The starting design was a nanobody docked against a plasmid stabilization system protein from Actinomycetes. All structures and outcomes described here are model predictions and have not been verified by experiment.

Target sequence: MNYRIIWDDPAINAAARFLKDDPEGLQQVFAAVDLLAVDPRPIGTAEYGSPDLRRMHVGFYRVMYEITESTVTIMVMHLGRTG

Starting nanobody: DVQLVESGGGLVQAGGSLRVSCAASGRTESIYAMGWFRQAPGKEREFVAAINWYGDSTYYADSVKGRFTISRDSAKNTVYLQMNSLKPEDTAVYYCAAQPLGDYGTTPNEEDYKYWGQGTQVTVSS

Predicted complex (target, then binder):
């Protein structure tokens, strides 16, 4: 509810590619990312060297994101898929 | 580089129904959400309804809940606002707006809607 969501260009481009063959999977990804605005460190996410640089799994997708408390933002840096 | 064109406005009697449409063109793959705002003479523009492009999430202003339904036809890049049980206070210019994927808050906020249509007049007579 408090954080703004920012998608970095590589993540936007990946989302556009995945939407072509898996729109239902991307719907789940977008829903999970939007929940980070109210719960930026949900149970089941992993840290990458700090509590602010994190990875979230949504189905076959992994979302890399960064929390910036000073600007109250979530930056989605990378979206990948196994397969 | 997204263009929005509204249609379907007009004059209708109180208690009647009207459907307005908004067609999006250009870089439509970058759109995360589309919605409707309205502005009556002498009033601030207000949120009416929104739908996100990639899910079934819909949002409505309290004043229209139960009477208005927003829907989307992704194949045609078009959103619709079905307005039922219309009241004179629904009289306004209705604007279609689009929120791009990229930088947004998760609740509908006029400032996040980057692209805007020209507006279509809806007039409800008593």
């Amino acid at each position: 509810m408090n954080y703004r969501i920012i998608w970095d260009d590589p993540a936007i481009n990946a989302a556009a590619r995945f939407l072509k063959d898996d729109p239902e999977g991307l719907q789940q990804v977008f829903a999970a990312v939007d929940l980070l605005a109210v719960d930026p460190r949900p149970i089941g996410t992993a840290e990458y060297g700090s509590p602010d640089l994190r990875r979230m799994h949504v189905g076959f997708y992994r979302v890399m994101y960064e929390i910036t408390e000073s600007t109250v933002t979530i930056m989605v840096m990378h979206l990948g898929r196994t397969g | 580089d997204v263009q929005l064109v509204e249609s379907g406005g007009g004059l209708v009697q109180a208690g009647g129904s009207l459907r307005v449409s908004c067609a999006a063109s250009g870089r439509t793959e970058s759109i995360y959400a589309m919605g409707w705002f309205r502005q009556a003479p002498g009033k601030e523009r207000e949120f009416v309804a929104a739908i996100n492009w990639y899910g079934d999430s819909t949002y409505y202003a309290d004043s229209v809940k139960g009477r208005f339904t927003i829907s989307r036809d992704s194949a045609k890049n078009t959103v619709y606002l079905q307005m039922n049980s219309l009241k004179p206070e629904d009289t306004a210019v209705y604007y279609c707006a689009a929120q791009p994927l990229g930088d947004y808050g998760t609740t509908p906020n006029e400032e996040d809607y980057k692209y805007w249509g020209q507006g279509t007049q809806v007039t409800v007579s008593s």

Residues are numbered sequentially along each chain, without an antibody numbering scheme. The binder's CDR3 lay along a target strand, with backbone hydrogen bonds from G102 to target W7 and from Y104 to target I5. Binder Y104 also packed on target I5 and W7 and hydrogen-bonded to W7 and D34, while binder L101 rested on target W7 and F30. Binder D103 and D112 formed salt bridges with target R4. On the target's helices, Y32 of CDR1 and T106 of CDR3 met D34, and Y54 of CDR2 covered L19 and F30.

Each variant was built on, and compared with, the best design so far, called the incumbent.

## Variant 1: G102→S

G102→S in CDR3 was predicted to bind better. Serine only brushed target I5, I6 and W7, and the backbone hydrogen bond to W7 passed from binder position 102 to L101. Binder R27 also gained a salt bridge with target D9. The benefit may have come from a resettled loop more than from the serine's own contacts. This variant became the incumbent.

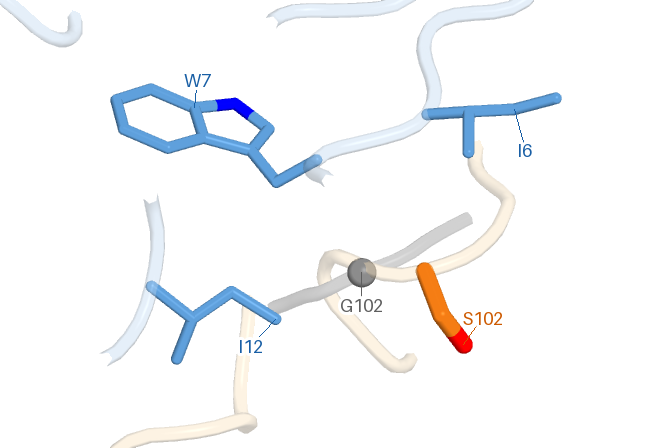
G102→S near target I6, W7 and I12, with the old side chain in gray, the new one in orange and target residues in blue. Throughout, dashed lines are the polar contacts of just the one model drawn; a bond that most other predictions lack is treated as absent in the text.

## Variant 2: L101→N

With L101→N in CDR3, predicted binding was much weaker, and the model could not place the binder reliably. Leucine had filled a hydrophobic patch formed by target W7, I12 and F30. Asparagine is similar in size, but its polar amide was probably costly to bury there.

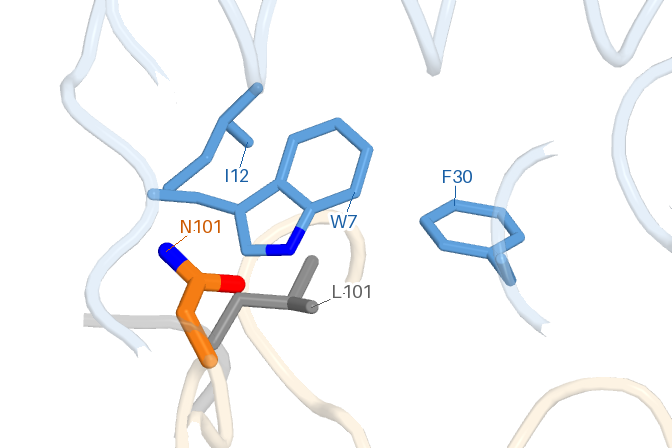
L101→N laid onto the earlier pose, beside target W7, I12 and F30.

## Variant 3: S102→G/D103→Y

The CDR3 pair S102→G/D103→Y was computed to be strongly unfavorable and left the docking uncertain. It reversed the earlier gain at position 102 and removed the aspartate that paired with target R4. The cost could not be divided between the substitutions.

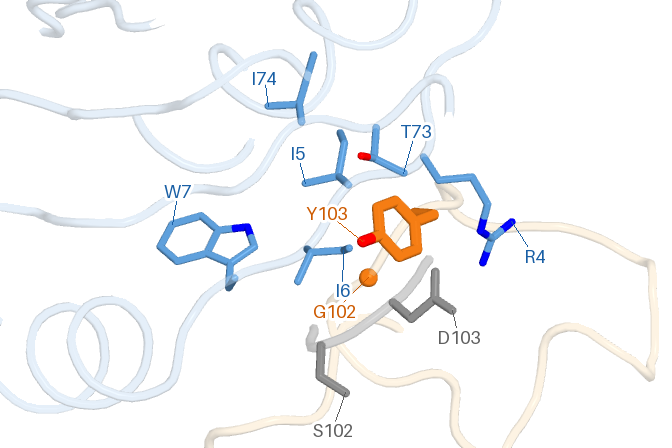
S102→G/D103→Y laid onto the earlier pose, with target R4, I5, I6, W7, T73 and I74.

## Variant 4: Y104→L

Y104→L in CDR3 was predicted to bind far worse, with no dependable binding mode. Tyrosine had combined packing on target I5 and W7 with hydrogen bonds to W7 and D34. Leucine preserves hydrophobicity but lacks the ring and hydroxyl, suggesting that hydrophobicity alone was insufficient here.

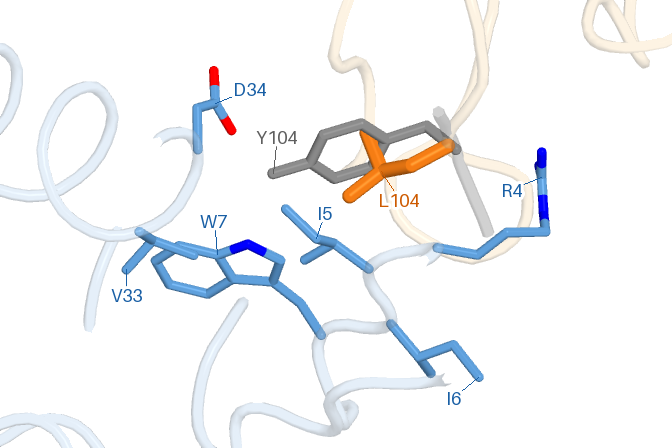
Y104→L laid onto the earlier pose, among target R4, I5, I6, W7, V33 and D34.

## Variant 5: Y32→V/S102→P

Predicted binding fell sharply with Y32→V/S102→P, and no convincing complex emerged. Valine in CDR1 could not reproduce the tyrosine's hydrogen bond to target D34. Proline removes a backbone NH and restricts the chain just where CDR3 met the target strand. Either change could have been responsible.

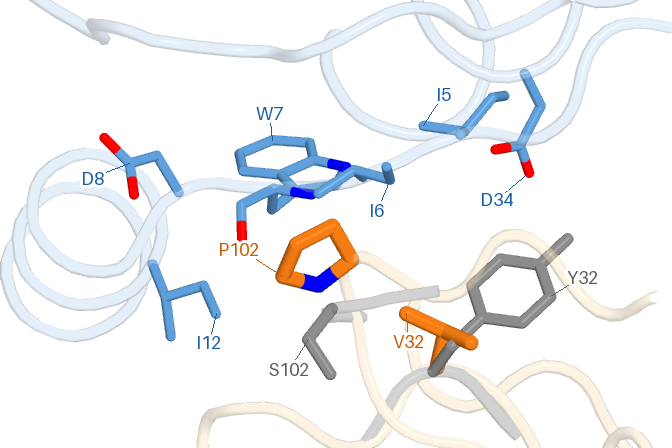
Y32→V/S102→P laid onto the earlier pose, with target I5, I6, W7, D8, I12 and D34.

## Variant 6: G105→L/T106→G

G105→L/T106→G in CDR3 was computed to be highly unfavorable, again without a reliable placement. Binder G105 had grazed target R4, and T106 had packed on target D34. Moving the glycine along the loop may have disturbed the backbone next to binder Y104, besides removing the threonine's contact.

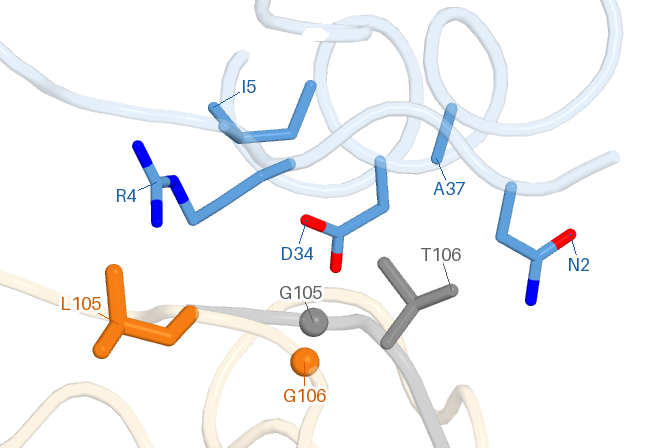
G105→L/T106→G with target N2, R4, I5, D34 and A37.

## Variant 7: G55→I/S102→T

G55→I/S102→T was predicted to bind much better. In CDR2, glycine had scarcely reached target Q27, whereas isoleucine packed on target F30 and A31. In CDR3, threonine kept the serine's light contacts and also brushed target I12. Covering more hydrophobic helix surface was a plausible source of the gain, although neither substitution was tested alone. Both were carried forward in the new incumbent.

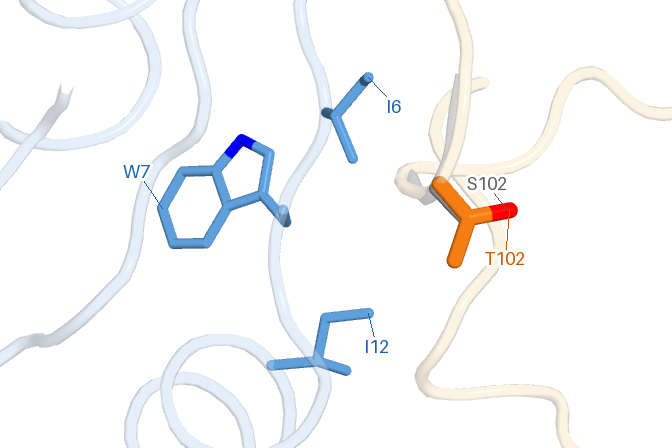
The S102→T substitution beside target I6, W7 and I12.

## Variant 8: D103→Y

On this incumbent, D103→Y made predicted binding much weaker. The salt bridge and backbone hydrogen bond with target R4 disappeared, and the CDR3 tyrosine only skimmed target I5. The binder shifted: its Y32 left target D34 for F30, and its R27 lost the salt bridge to target D9. New contacts from binder Y54 to target Q27 and from binder I55 to target D34 apparently did not compensate.

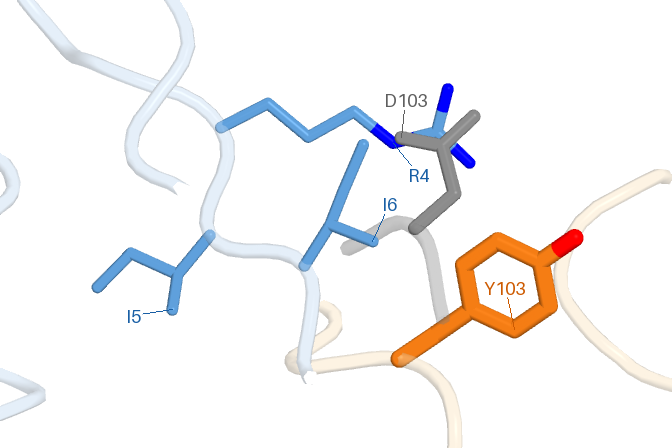
D103→Y beside target R4, I5 and I6.

## Variant 9: Y32→D/Y54→V/T102→S

Y32→D/Y54→V/T102→S was computed to be very unfavorable, and the binder's position became uncertain. In the incumbent's arrangement, aspartate at 32 would face the like charge of target D34, and valine at 54 would cover less of target L19 and F30. Returning position 102 to serine may also have contributed.

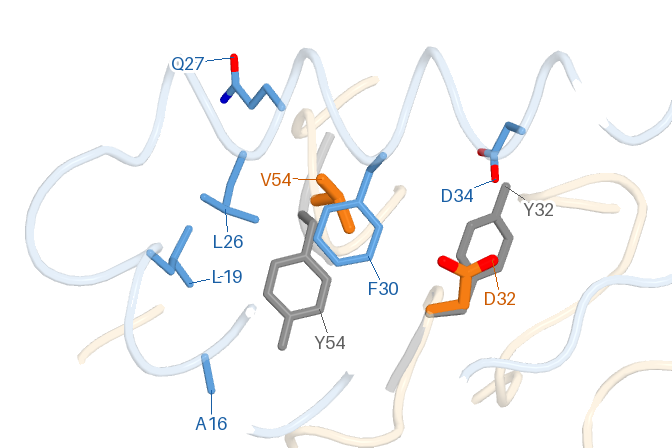
Y32→D and Y54→V laid onto the earlier pose, with target A16, L19, L26, Q27, F30 and D34.

## Variant 10: Y54→W/D112→R

Y54→W/D112→R was predicted to bind worse. The CDR2 tryptophan retained packing on target L19 and F30 and extended it to A15. In CDR3, however, arginine replaced a salt bridge to target R4 with a nearby like charge, and binder D103 lost its backbone hydrogen bond to R4. Repulsion was the likelier cause, leaving the merit of tryptophan unresolved.

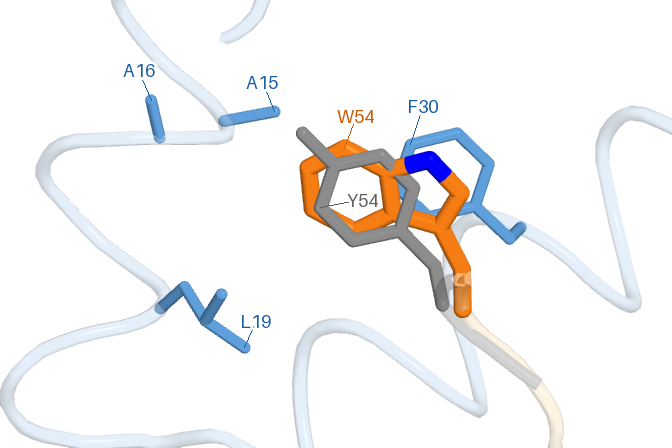
The Y54→W substitution against target A15, A16, L19 and F30.

## Variant 11: N52→K/D103→Y/T107→V

Predicted binding was stronger with N52→K/D103→Y/T107→V. The CDR2 asparagine had made no lasting contact, but lysine formed a salt bridge with target D34. Binder Y103 gave up the aspartate's bonds to target R4 and this time packed on R4 and I6, while binder D112 added packing to its R4 salt bridge. Binder position 107 lost a hydrogen bond to target N2, and T106 came off target D34.

Because D103→Y alone had been unfavorable in the model, its effect evidently depended on its partners. The lysine may have held the binder where the ring could pack. This variant became the incumbent.

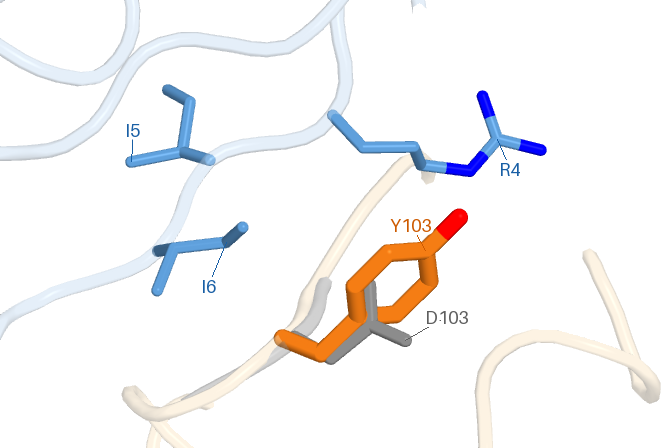
The D103→Y substitution with target R4, I5 and I6.

## Variant 12: R27→E

R27→E in CDR1 was predicted to bind far worse. Arginine had by now only grazed target D9 and N13, and glutamate made no steady contact. So small a change in contacts did not explain the result, although placing a negative charge near target D9 may have contributed.

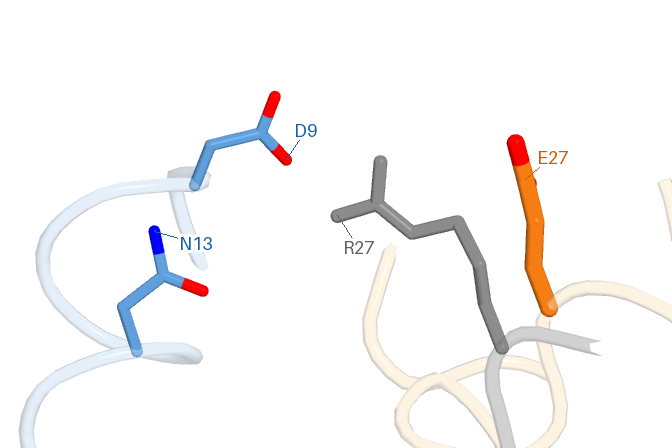
R27→E near target D9 and N13.

## Variant 13: Y54→S/D56→N/Y103→R

Y54→S/D56→N/Y103→R was computed to be strongly unfavorable. The binder shifted, with R103 forming salt bridges to target D8 and D9 and taking over the backbone bond to W7 from binder L101. Binder Y104 lost its backbone bond to target I5. In CDR2, S54 packed on target F30 and A31 and hydrogen-bonded to D34 but no longer covered L19. Position 56 lost its faint contact with target Q27, and I55 moved from target F30 to D34. The new ion pairs apparently could not offset the altered strand pairing and packing.

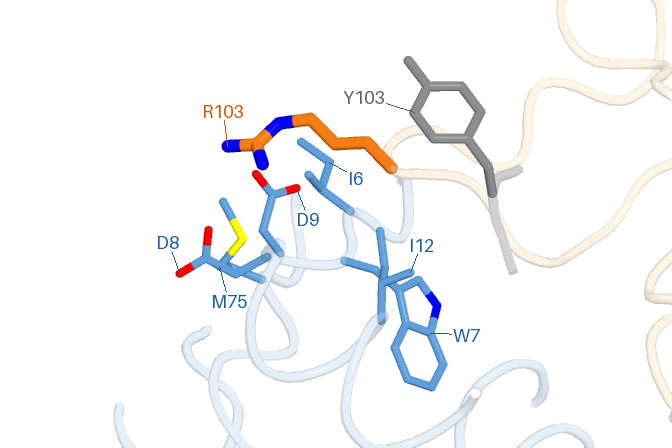
Y103→R with the old binder laid onto the new pose, beside target I6, W7, D8, D9, I12 and M75.

## Variant 14: Y104→R

Y104→R gave much weaker predicted binding. Arginine packed on target I5, formed a salt bridge with D34 and made a backbone hydrogen bond to R4, but it lost the W7 contacts and the backbone pairing with I5. Binder Y103 also stopped packing on target I6, and D112 on target R4. As with leucine, replacing only part of the tyrosine's chemistry seemed inadequate.

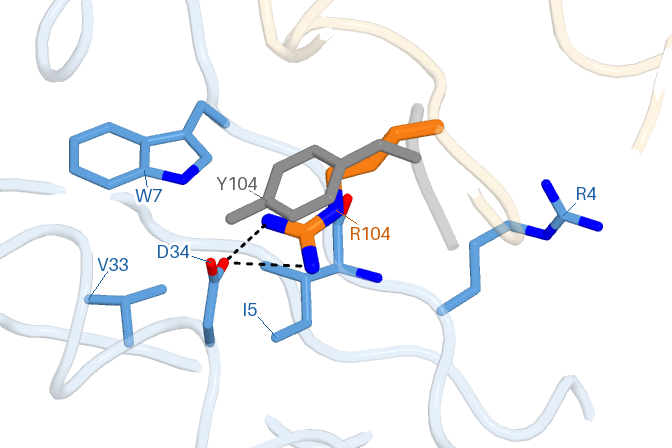
Y104→R among target R4, I5, W7, V33 and D34.

## Variant 15: R27→S

R27→S was predicted to bind worse. Serine lost the arginine's glancing contacts with target D9 and N13. A neutral residue cost less than glutamate had, consistent with a longer-range preference for positive charge near target D9.

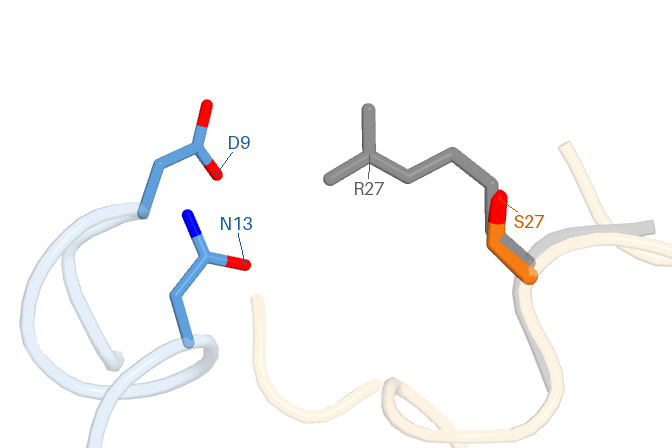
R27→S near target D9 and N13.

## Variant 16: Y54→L/Y104→G

For Y54→L/Y104→G, predicted binding was far weaker. Leucine in CDR2 still packed on target L19 and F30. Glycine in CDR3 lost the tyrosine's packing and hydrogen bonds, merely skimming target R4, I5 and I6, and binder Y103 and D112 lost their packing on that strand. These losses and the earlier single substitutions pointed to position 104 as the probable cause.

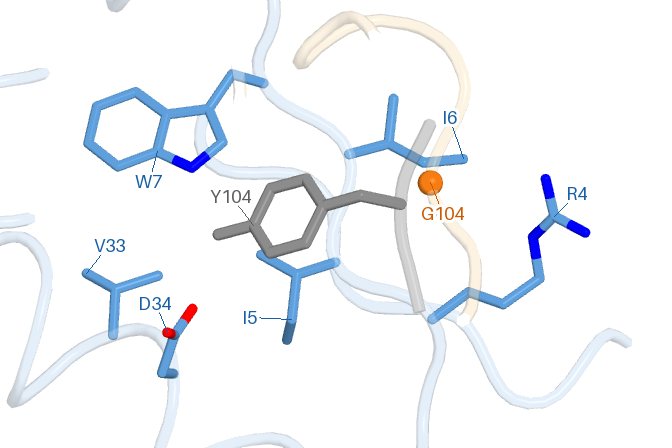
The Y104→G substitution with target R4, I5, I6, W7, V33 and D34.

## Variant 17: S30→T/L101→R

S30→T/L101→R was computed to be highly unfavorable. In CDR1, threonine packed on target I12, which serine had only brushed. Binder R101 kept the leucine's contacts with target W7 and F30 and formed a salt bridge with D34, but no longer packed on I12. Binder Y32 lost its hydrogen bond to target D34, and Y104 its bond to target W7, despite new contacts from Y103 to target R4 and T106 to target N2. A charge in this hydrophobic patch probably disrupted the surrounding network.

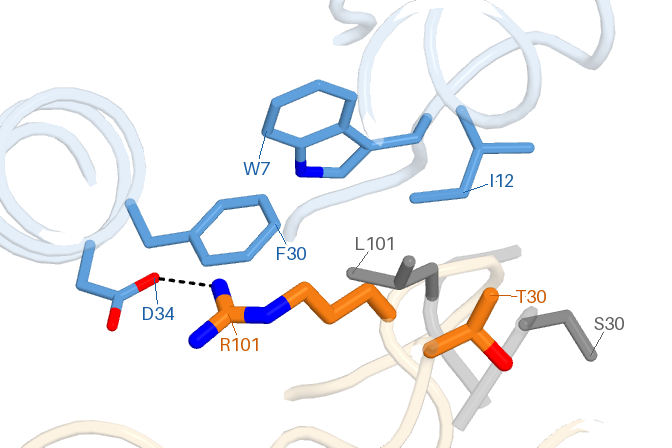
S30→T/L101→R with target W7, I12, F30 and D34.

## Variant 18: L101→I/Y104→F

L101→I/Y104→F was predicted to bind much worse, and the model found no trustworthy arrangement. Isoleucine branches closer to the backbone than leucine and may have fitted target W7, I12 and F30 poorly. Phenylalanine lacks the hydroxyl for the tyrosine's side-chain hydrogen bonding near target W7 and D34. Both substitutions were conservative, and their effects could not be separated.

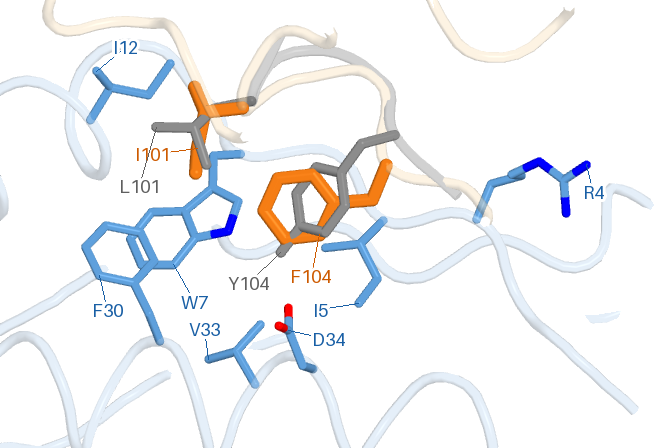
L101→I/Y104→F laid onto the earlier pose, with target R4, I5, W7, I12, F30, V33 and D34.

## Final design

Variant 11 was the best overall. It carried N52→K/G55→I/G102→T/D103→Y/T107→V relative to the start and was predicted to bind far better, with a confidently modelled interface.

Final nanobody: DVQLVESGGGLVQAGGSLRVSCAASGRTESIYAMGWFRQAPGKEREFVAAIKWYIDSTYYADSVKGRFTISRDSAKNTVYLQMNSLKPEDTAVYYCAAQPLTYYGTVPNEEDYKYWGQGTQVTVSS

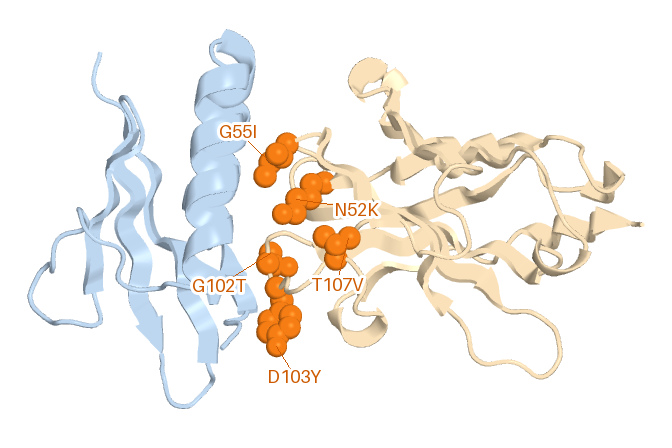
The final complex, with the target in pale blue, the binder in pale orange and side chains that differ from the start as orange spheres.

The predictions favored a CDR3 paired with the target strand, through the backbones of binder L101 with target W7 and binder Y104 with target I5. Position 101 was best served by leucine against target W7, I12 and F30, and position 104 by tyrosine, which supplied both aromatic packing and hydrogen bonding. Every variant that replaced either was predicted to bind much worse.

Around this core, the model favored hydrophobic cover of target L19, F30 and A31 by binder Y54 and I55, and a small residue such as threonine at binder position 102. Target D34 suited a hydrogen-bond donor at binder position 32 and lysine at 52. Target R4 suited aspartate at binder position 112, and arginine was preferred at binder position 27, near target D9. Tyrosine at 103 was favored only alongside K52 and V107.

The predictions argued against polar or charged side chains at 101, like charges facing target R4, D9 or D34, and new salt bridges gained at the expense of strand pairing or hydrophobic packing.